Substitutions in a nanobody against an SH3 domain-containing protein

The target was an SH3 domain-containing protein from Actinomycetes.

Target sequence: MKSWIARASVLVAAPALALGASGEAMAYSGNTWVYLNNSSAPNGYSAAMVHVDDGDLFRVYDNYADGYGVRGYLEVNTSGWVQLHSSYNGKGYISYSQFERDVVGNNSYRIKVCTFSGIEDTSPSACSGWKYFQE

Starting nanobody, numbered sequentially along the chain: QVQLVESGGALVQPGGSLRLSCAASGFTDSLKVYRWYRQAPGKEREWVAGMFPALGLTSYEDSVKGRFTISRDDARNTVYLQMNSLKPEDTAVYYCNVLDNRNYWGQGTQVTVSS

In silico complex, binder last:
Amino acid sequence: MKSWIARASVLVAAPALALGASGEAMAYSGNTWVYLNNSSAPNGYSAAMVHVDDGDLFRVYDNYADGYGVRGYLEVNTSGWVQLHSSYNGKGYISYSQFERDVVGNNSYRIKVCTFSGIEDTSPSACSGWKYFQE
Amino acid sequence: QVQLVESGGALVQPGGSLRLSCAASGFTDSLKVYRWYRQAPGKEREWVAGMFPALGLTSYEDSVKGRFTISRDDARNTVYLQMNSLKPEDTAVYYCNVLDNRNYWGQGTQVTVSS
């Protein structure tokens, strides 16, 4: 069976949870996050991807122990959306993979994260929506 | 200089409780993640619990879910593992782990649940 078409229009506010992160409070403000909702996962989502604003750094988080890995996608809009990079995280529970990619001012970018049964799997089991950013 | 120091391992009776601590200092990445692993004699090290403080996320291996709780004291840069309803199969060396660009491991603390 092809992967379920996840509802791409999920508006996910970052959890209001600067819970006691005294040295880490809101360090991710200015970062761009996308989340994959999963009602069976702790806190309601199973994966996330982030563009870390101050370093052209991208991280793909796997937050749910369901036997699936996660893949993050980065695209740029030139004369249509073109994939610049993808990164698979098969490292398991509460982990991330990361990559660096220069983002250039005046370009539009977007990120998405999906779950897969393995690094060679091309049929995602679920996907987030796209999250857009510039610069 | 990063530092990871576990403490709190002890001998306890089945059904007992124990709280492990991991003092985690010198880590500067606000998006780092914390994990607990354990290794019983002759076994592979296995993941037990993990925490991503920036998003308030926690996750647990199935055999400890509902019995173990990972938490963090932000003021002390310390991660805890509260272990309740302990069983003989929980006997292991417990390791704190921080993923901050790469894995950092503590030296481990021994937990023994004797029947």

All structures and effects described here were predicted by computation, not measured.

The first variant was S30D+L99Q. Binder S30 in CDR1 had no stable contact, while L99 in CDR3 packed against target S95 and Y96. The pair was predicted to disfavor binding. The variant could not be placed reliably on the target, so neither substitution could be blamed, and the starting design remained the parent sequence.

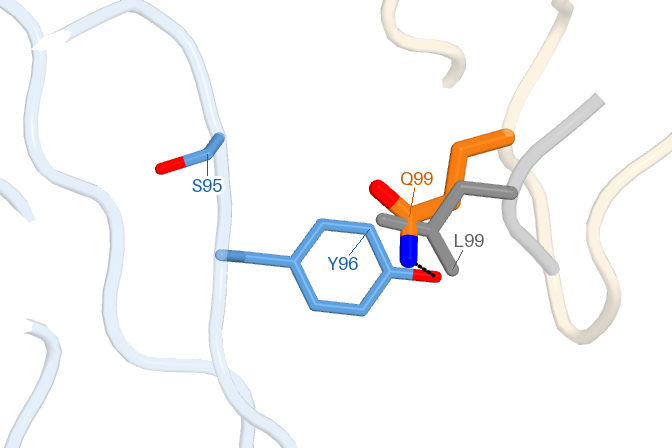
L99Q is shown with target S95 and Y96, the old side chain in gray, the new in orange and target residues in blue. Throughout, dashed lines are the polar contacts of just the one model drawn; the discussion ignores those that don't recur across predictions.

S30D+F52L paired the same aspartate with a change in CDR2, where binder F52 lay against target W33 and Y61. This variant was predicted to bind less strongly. Its position was uncertain, leaving the loss unexplained, and it was set aside.

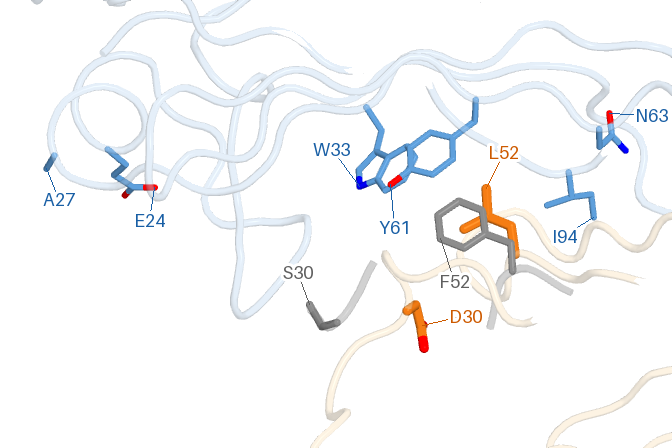
F52L and S30D are shown with target residues including W33, Y61 and I94.

G56F+L99V altered binder G56, whose backbone hydrogen-bonded to target N43, and again the leucine touching target S95 and Y96. The prediction was a worse binder. No dependable complex emerged, though a large ring may have been hard to fit in place of glycine.

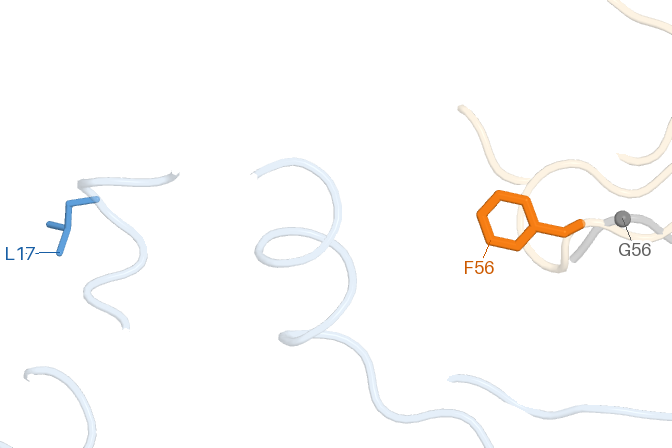
G56F is shown with target L17.

In S30W+L31A+M51I+L99V, binder L31 had packed on target W33 and made a backbone hydrogen bond to target Y61. Binder M51 had grazed target I94, S30 had been free, and L99 had met target S95 and Y96. The variant was modelled as a far worse binder than the parent sequence. Its placement was unresolved. Alanine may have been too short to cover the tryptophan, but any of the substitutions could have contributed.

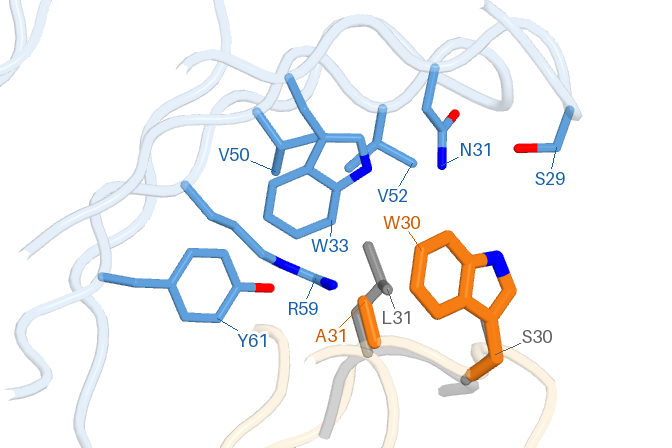
L31A and S30W are shown with target residues including W33, R59 and Y61.

L31V+G56Q changed the binder leucine beside target W33 and Y61 and the glycine bonded to target N43. Together they were expected to disfavor binding. No clear arrangement was found. Valine is hydrophobic but reaches less far than leucine, which may have mattered against the tryptophan.

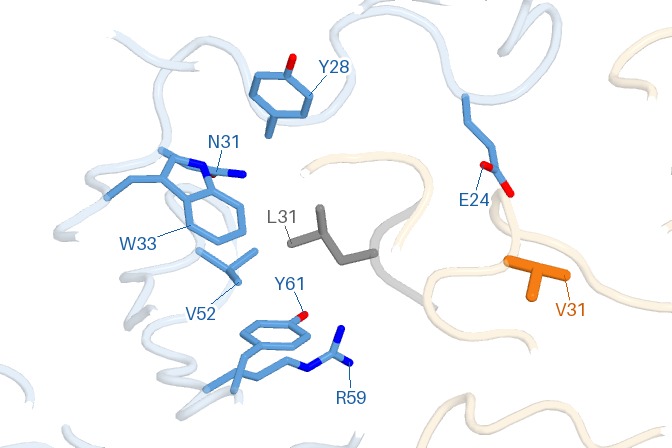
L31V, laid onto the earlier design's pose, is shown with target residues including W33 and Y61.

L57V+L99Q replaced binder L57 in CDR2, which rested on target N43 and N63, and L99, which rested on target S95 and Y96. This variant was predicted to bind far more strongly, and it became the parent sequence. Binder V57 packed on target N63 and I94, while Q99 kept contact with target Y96 and hydrogen-bonded to its backbone. Elsewhere, binder V33, R35 and W47 gained packing on target Y96, Y93 and I94, respectively, and binder L55 left target W33. Glutamine's amide could satisfy a backbone group as leucine's side chain could not, and the smaller valine may have allowed a closer fit. L99Q had also appeared in a losing pair, so its company evidently mattered.

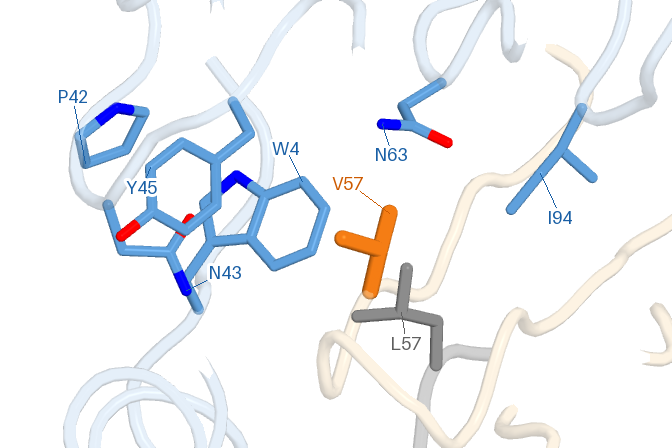
L57V is shown with target residues including N43, N63 and I94.

D29G+L55F changed binder D29 in CDR1, which formed a salt bridge with target R59, and L55 in CDR2, which packed on target Y35. The prediction was a much worse binder. Without a trustworthy complex the cause stayed open, although phenylalanine may have been too bulky beside the tyrosine.

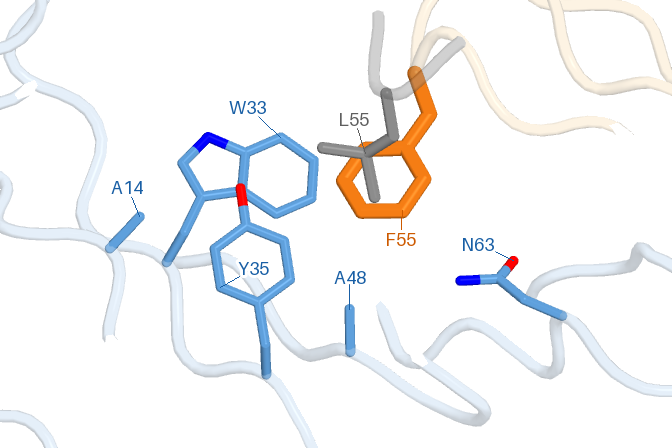
L55F is shown with target residues including W33, Y35 and A48.

In V33A+N101H, binder V33 in CDR1 had packed against target Y61, I94 and Y96. Binder N101 in CDR3 had hydrogen-bonded to target R59 and Q98 and, through its backbone, to Y96. The variant was computed to be far worse than the parent sequence. It found no convincing position. Alanine would have filled less of the hydrophobic patch, and histidine may not have reproduced the amide's bonding geometry.

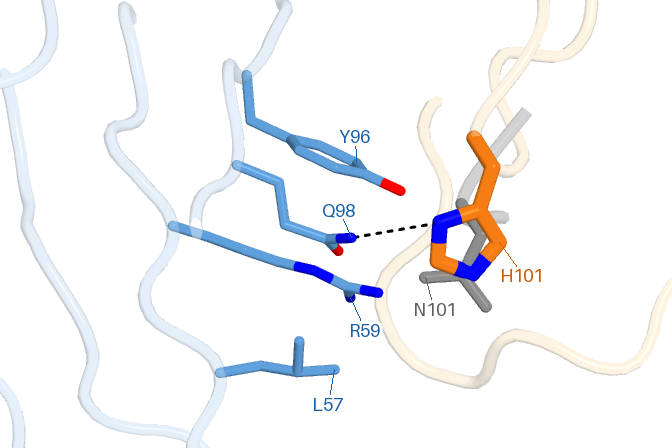
N101H is shown with target L57, R59, Y96 and Q98.

F52L+G56N came next. In the parent sequence, binder F52 touched target W33, Y61 and I94, and G56 no longer held a stable contact. The pair was predicted to favor binding and was carried forward. Binder L52 packed only on target Y61, and N56 restored the backbone hydrogen bond to target N43. Binder L55 returned to target W33, and framework Y37 gained a hydrogen bond to target Y93. Removing the ring may have made room for the neighboring leucine, while asparagine, which tolerates glycine-like backbone angles, may have suited the loop. F52L had earlier been part of a loss, so it could not take the credit alone.

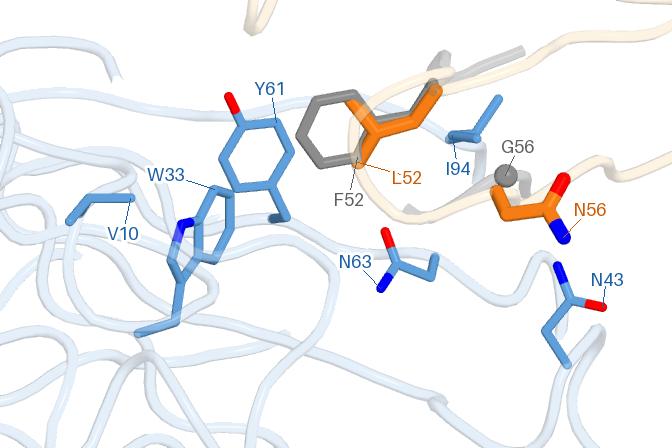
F52L and G56N are shown with target residues including W33, N43 and Y61.

Q99L+N101Y changed the binder glutamine bonded to the backbone of target Y96 and the asparagine bonded to target R59, Q98 and Y96. This variant was expected to bind much less strongly. Binder L99 packed on target S95 and Y96 without the hydrogen bond, and Y101 kept only its backbone bond to target Y96. Binder R35 and Y37 also lost their contacts with target Y93. Packing apparently could not replace the polar bonds of the amides.

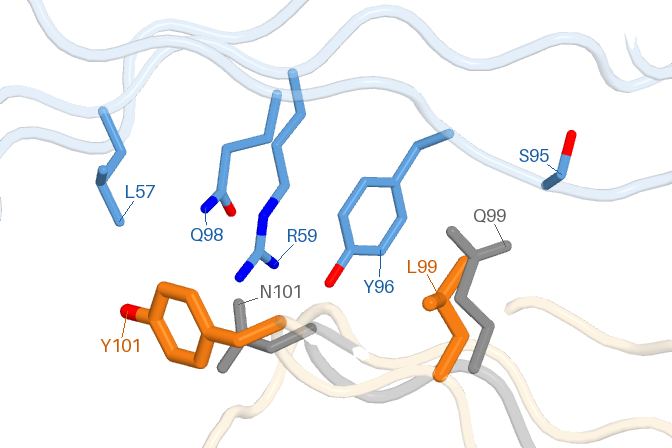
N101Y and Q99L are shown with target residues including R59, Y96 and Q98.

L31S+L52W replaced binder L31, which met target W33 and Y61, and L52, which packed on that same tyrosine. The prediction was a far worse binder. Its placement was unreliable, but serine would have offered little hydrophobic surface, and tryptophan may have crowded the target's rings.

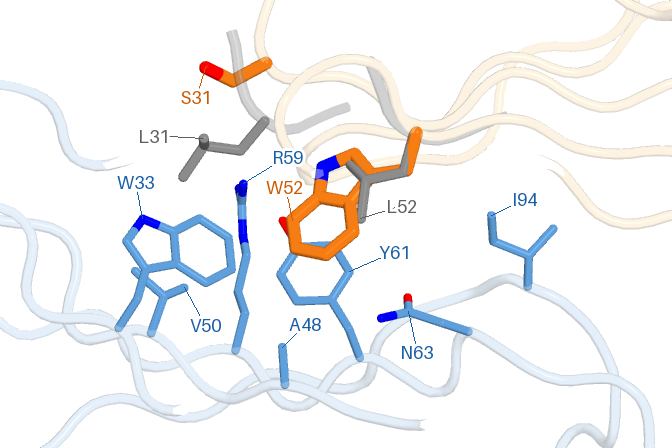
L31S and L52W, laid onto the earlier design's pose, are shown with target residues including W33 and Y61.

M51I+V57L+S59F+N101Q altered a group of binder residues around target I94: M51 brushed it, S59 packed on it, and V57 touched both it and target N63. The variant also lengthened the binder asparagine bonded to target R59, Q98 and Y96. It was modelled as much worse than the parent sequence. No credible complex resulted. Added bulk near the isoleucine or a misplaced amide could each have been responsible.

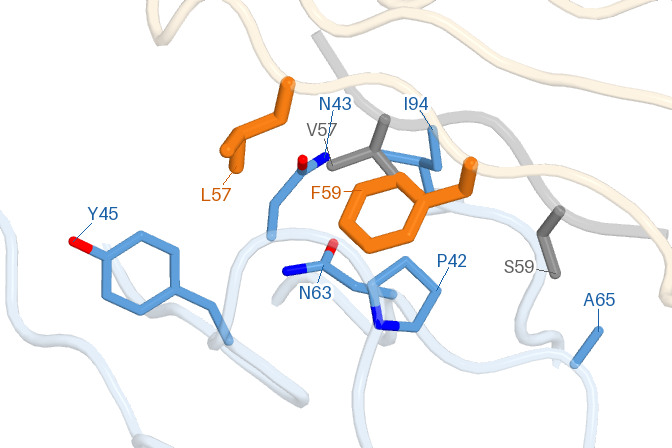
S59F and V57L are shown with target residues including N43, N63 and I94.

L52F+L55Y put rings in place of binder L52, on target Y61, and L55, on target W33 and Y35. The pair was expected to disfavor binding strongly. The binder's position was undetermined. Since phenylalanine at binder position 52 had been accommodated before, suspicion fell more on the tyrosine, or on the two rings together.

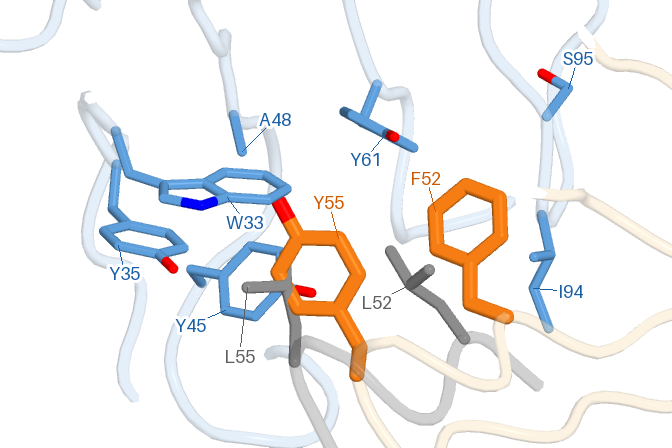
L55Y and L52F are shown with target residues including W33, Y35 and Y61.

In S30D+K32G+L52V+R102K, only binder L52 had held a stable contact, with target Y61. This variant was predicted to bind more strongly, and it became the parent sequence. Binder V52 packed on target Y61 and I94, G32 grazed target R59, and D30 and K102 made no lasting contact. Binder L31 added packing on target V52 and a backbone hydrogen bond to target R59, and binder V33 reached target S95. Meanwhile, binder D29 lost its salt bridge, and Y37 left target Y93. Glycine may have let CDR1 settle closer while the compact valine fitted between its target neighbors, but no substitution was tested alone.

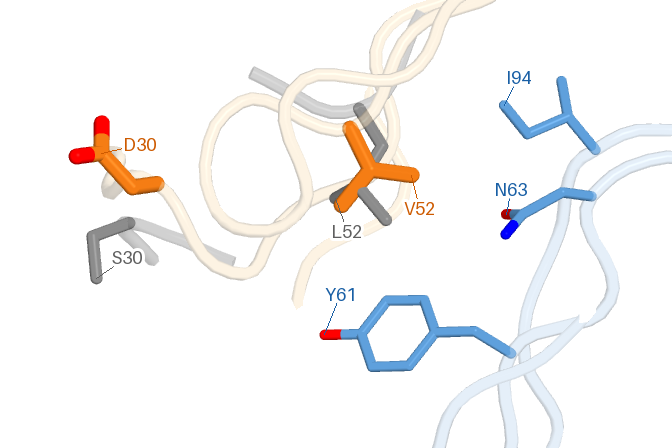
L52V and S30D are shown with target Y61, N63 and I94.

L55V+N101L changed binder L55, by then packed against target W33, Y35, A48 and Y61, and N101, still bonded to target R59, Q98 and Y96. The prediction was a far worse binder. Binder V55 reached only target W33 and Y35, and L101 retained just the backbone bond to target Y96. Binder N56 regained a backbone bond to target N43, which evidently did not offset the shallower packing and lost side-chain hydrogen bonds.

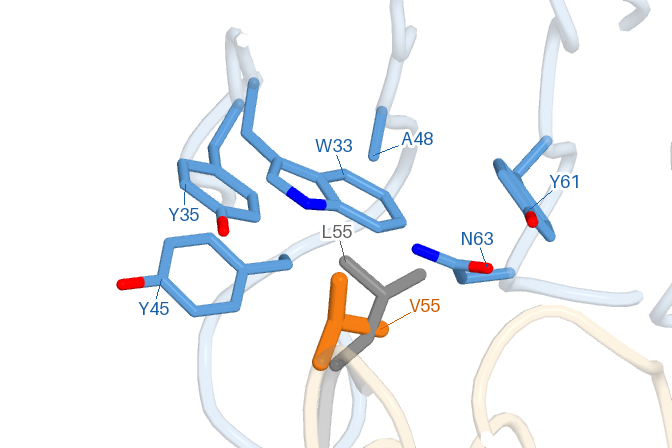
L55V is shown with target residues including W33, Y35, A48 and Y61.

G50S+N101D replaced binder G50 in CDR2, which skimmed target I94, and the asparagine bonded to target R59, Q98 and Y96. The variant was computed to be much worse than the parent sequence. It could not be positioned with confidence. Aspartate might seem a natural partner for arginine, but it lacks the amide's hydrogen-bond donor, and serine may have crowded the isoleucine.

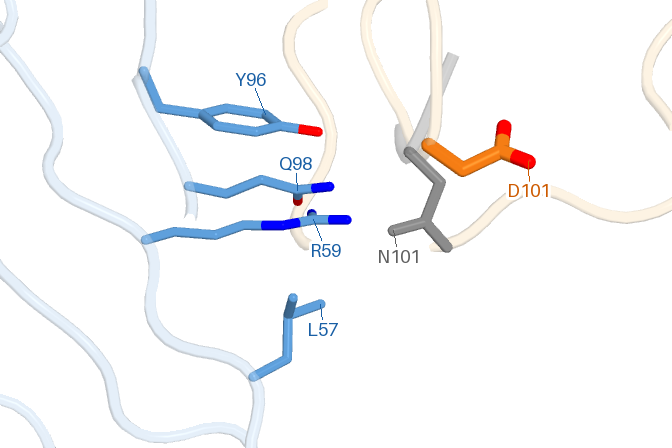
N101D is shown with target L57, R59, Y96 and Q98.

The best design overall carried S30D+K32G+F52V+G56N+L57V+L99Q+R102K. It was predicted to bind far better than the starting design, with a confidently modelled interface in which binder D100 formed a salt bridge to target R59.

Final sequence: QVQLVESGGALVQPGGSLRLSCAASGFTDDLGVYRWYRQAPGKEREWVAGMVPALNVTSYEDSVKGRFTISRDDARNTVYLQMNSLKPEDTAVYYCNVQDNKNYWGQGTQVTVSS

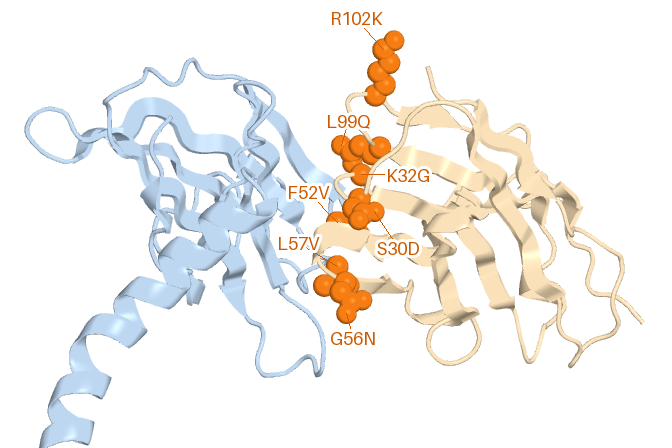
The final complex is shown with the target in pale blue, the binder in pale orange and side chains that differ from the start as orange spheres.

The predictions favored aliphatic side chains of the right length against the target's aromatic and hydrophobic surface. On the binder, that meant leucine at 31 and 55 against target W33, valine at 33 and 52 against target Y61 and I94, and valine at 57 beside target N63. Binder R35, W47 and S59 completed the packing around target Y93 and I94. At the polar edge, the predictions favored amides in CDR3: binder Q99 for the backbone of target Y96, and N101 for target R59 and Q98. Every variant that replaced N101 fared far worse.

The changes to avoid appeared to be shortening binder L31, V33 or L55, placing rings at binder 55, 56 or 59 or tryptophan at 52, and giving up the CDR3 amides. Because substitutions always came in groups, these preferences remained inferences from combinations.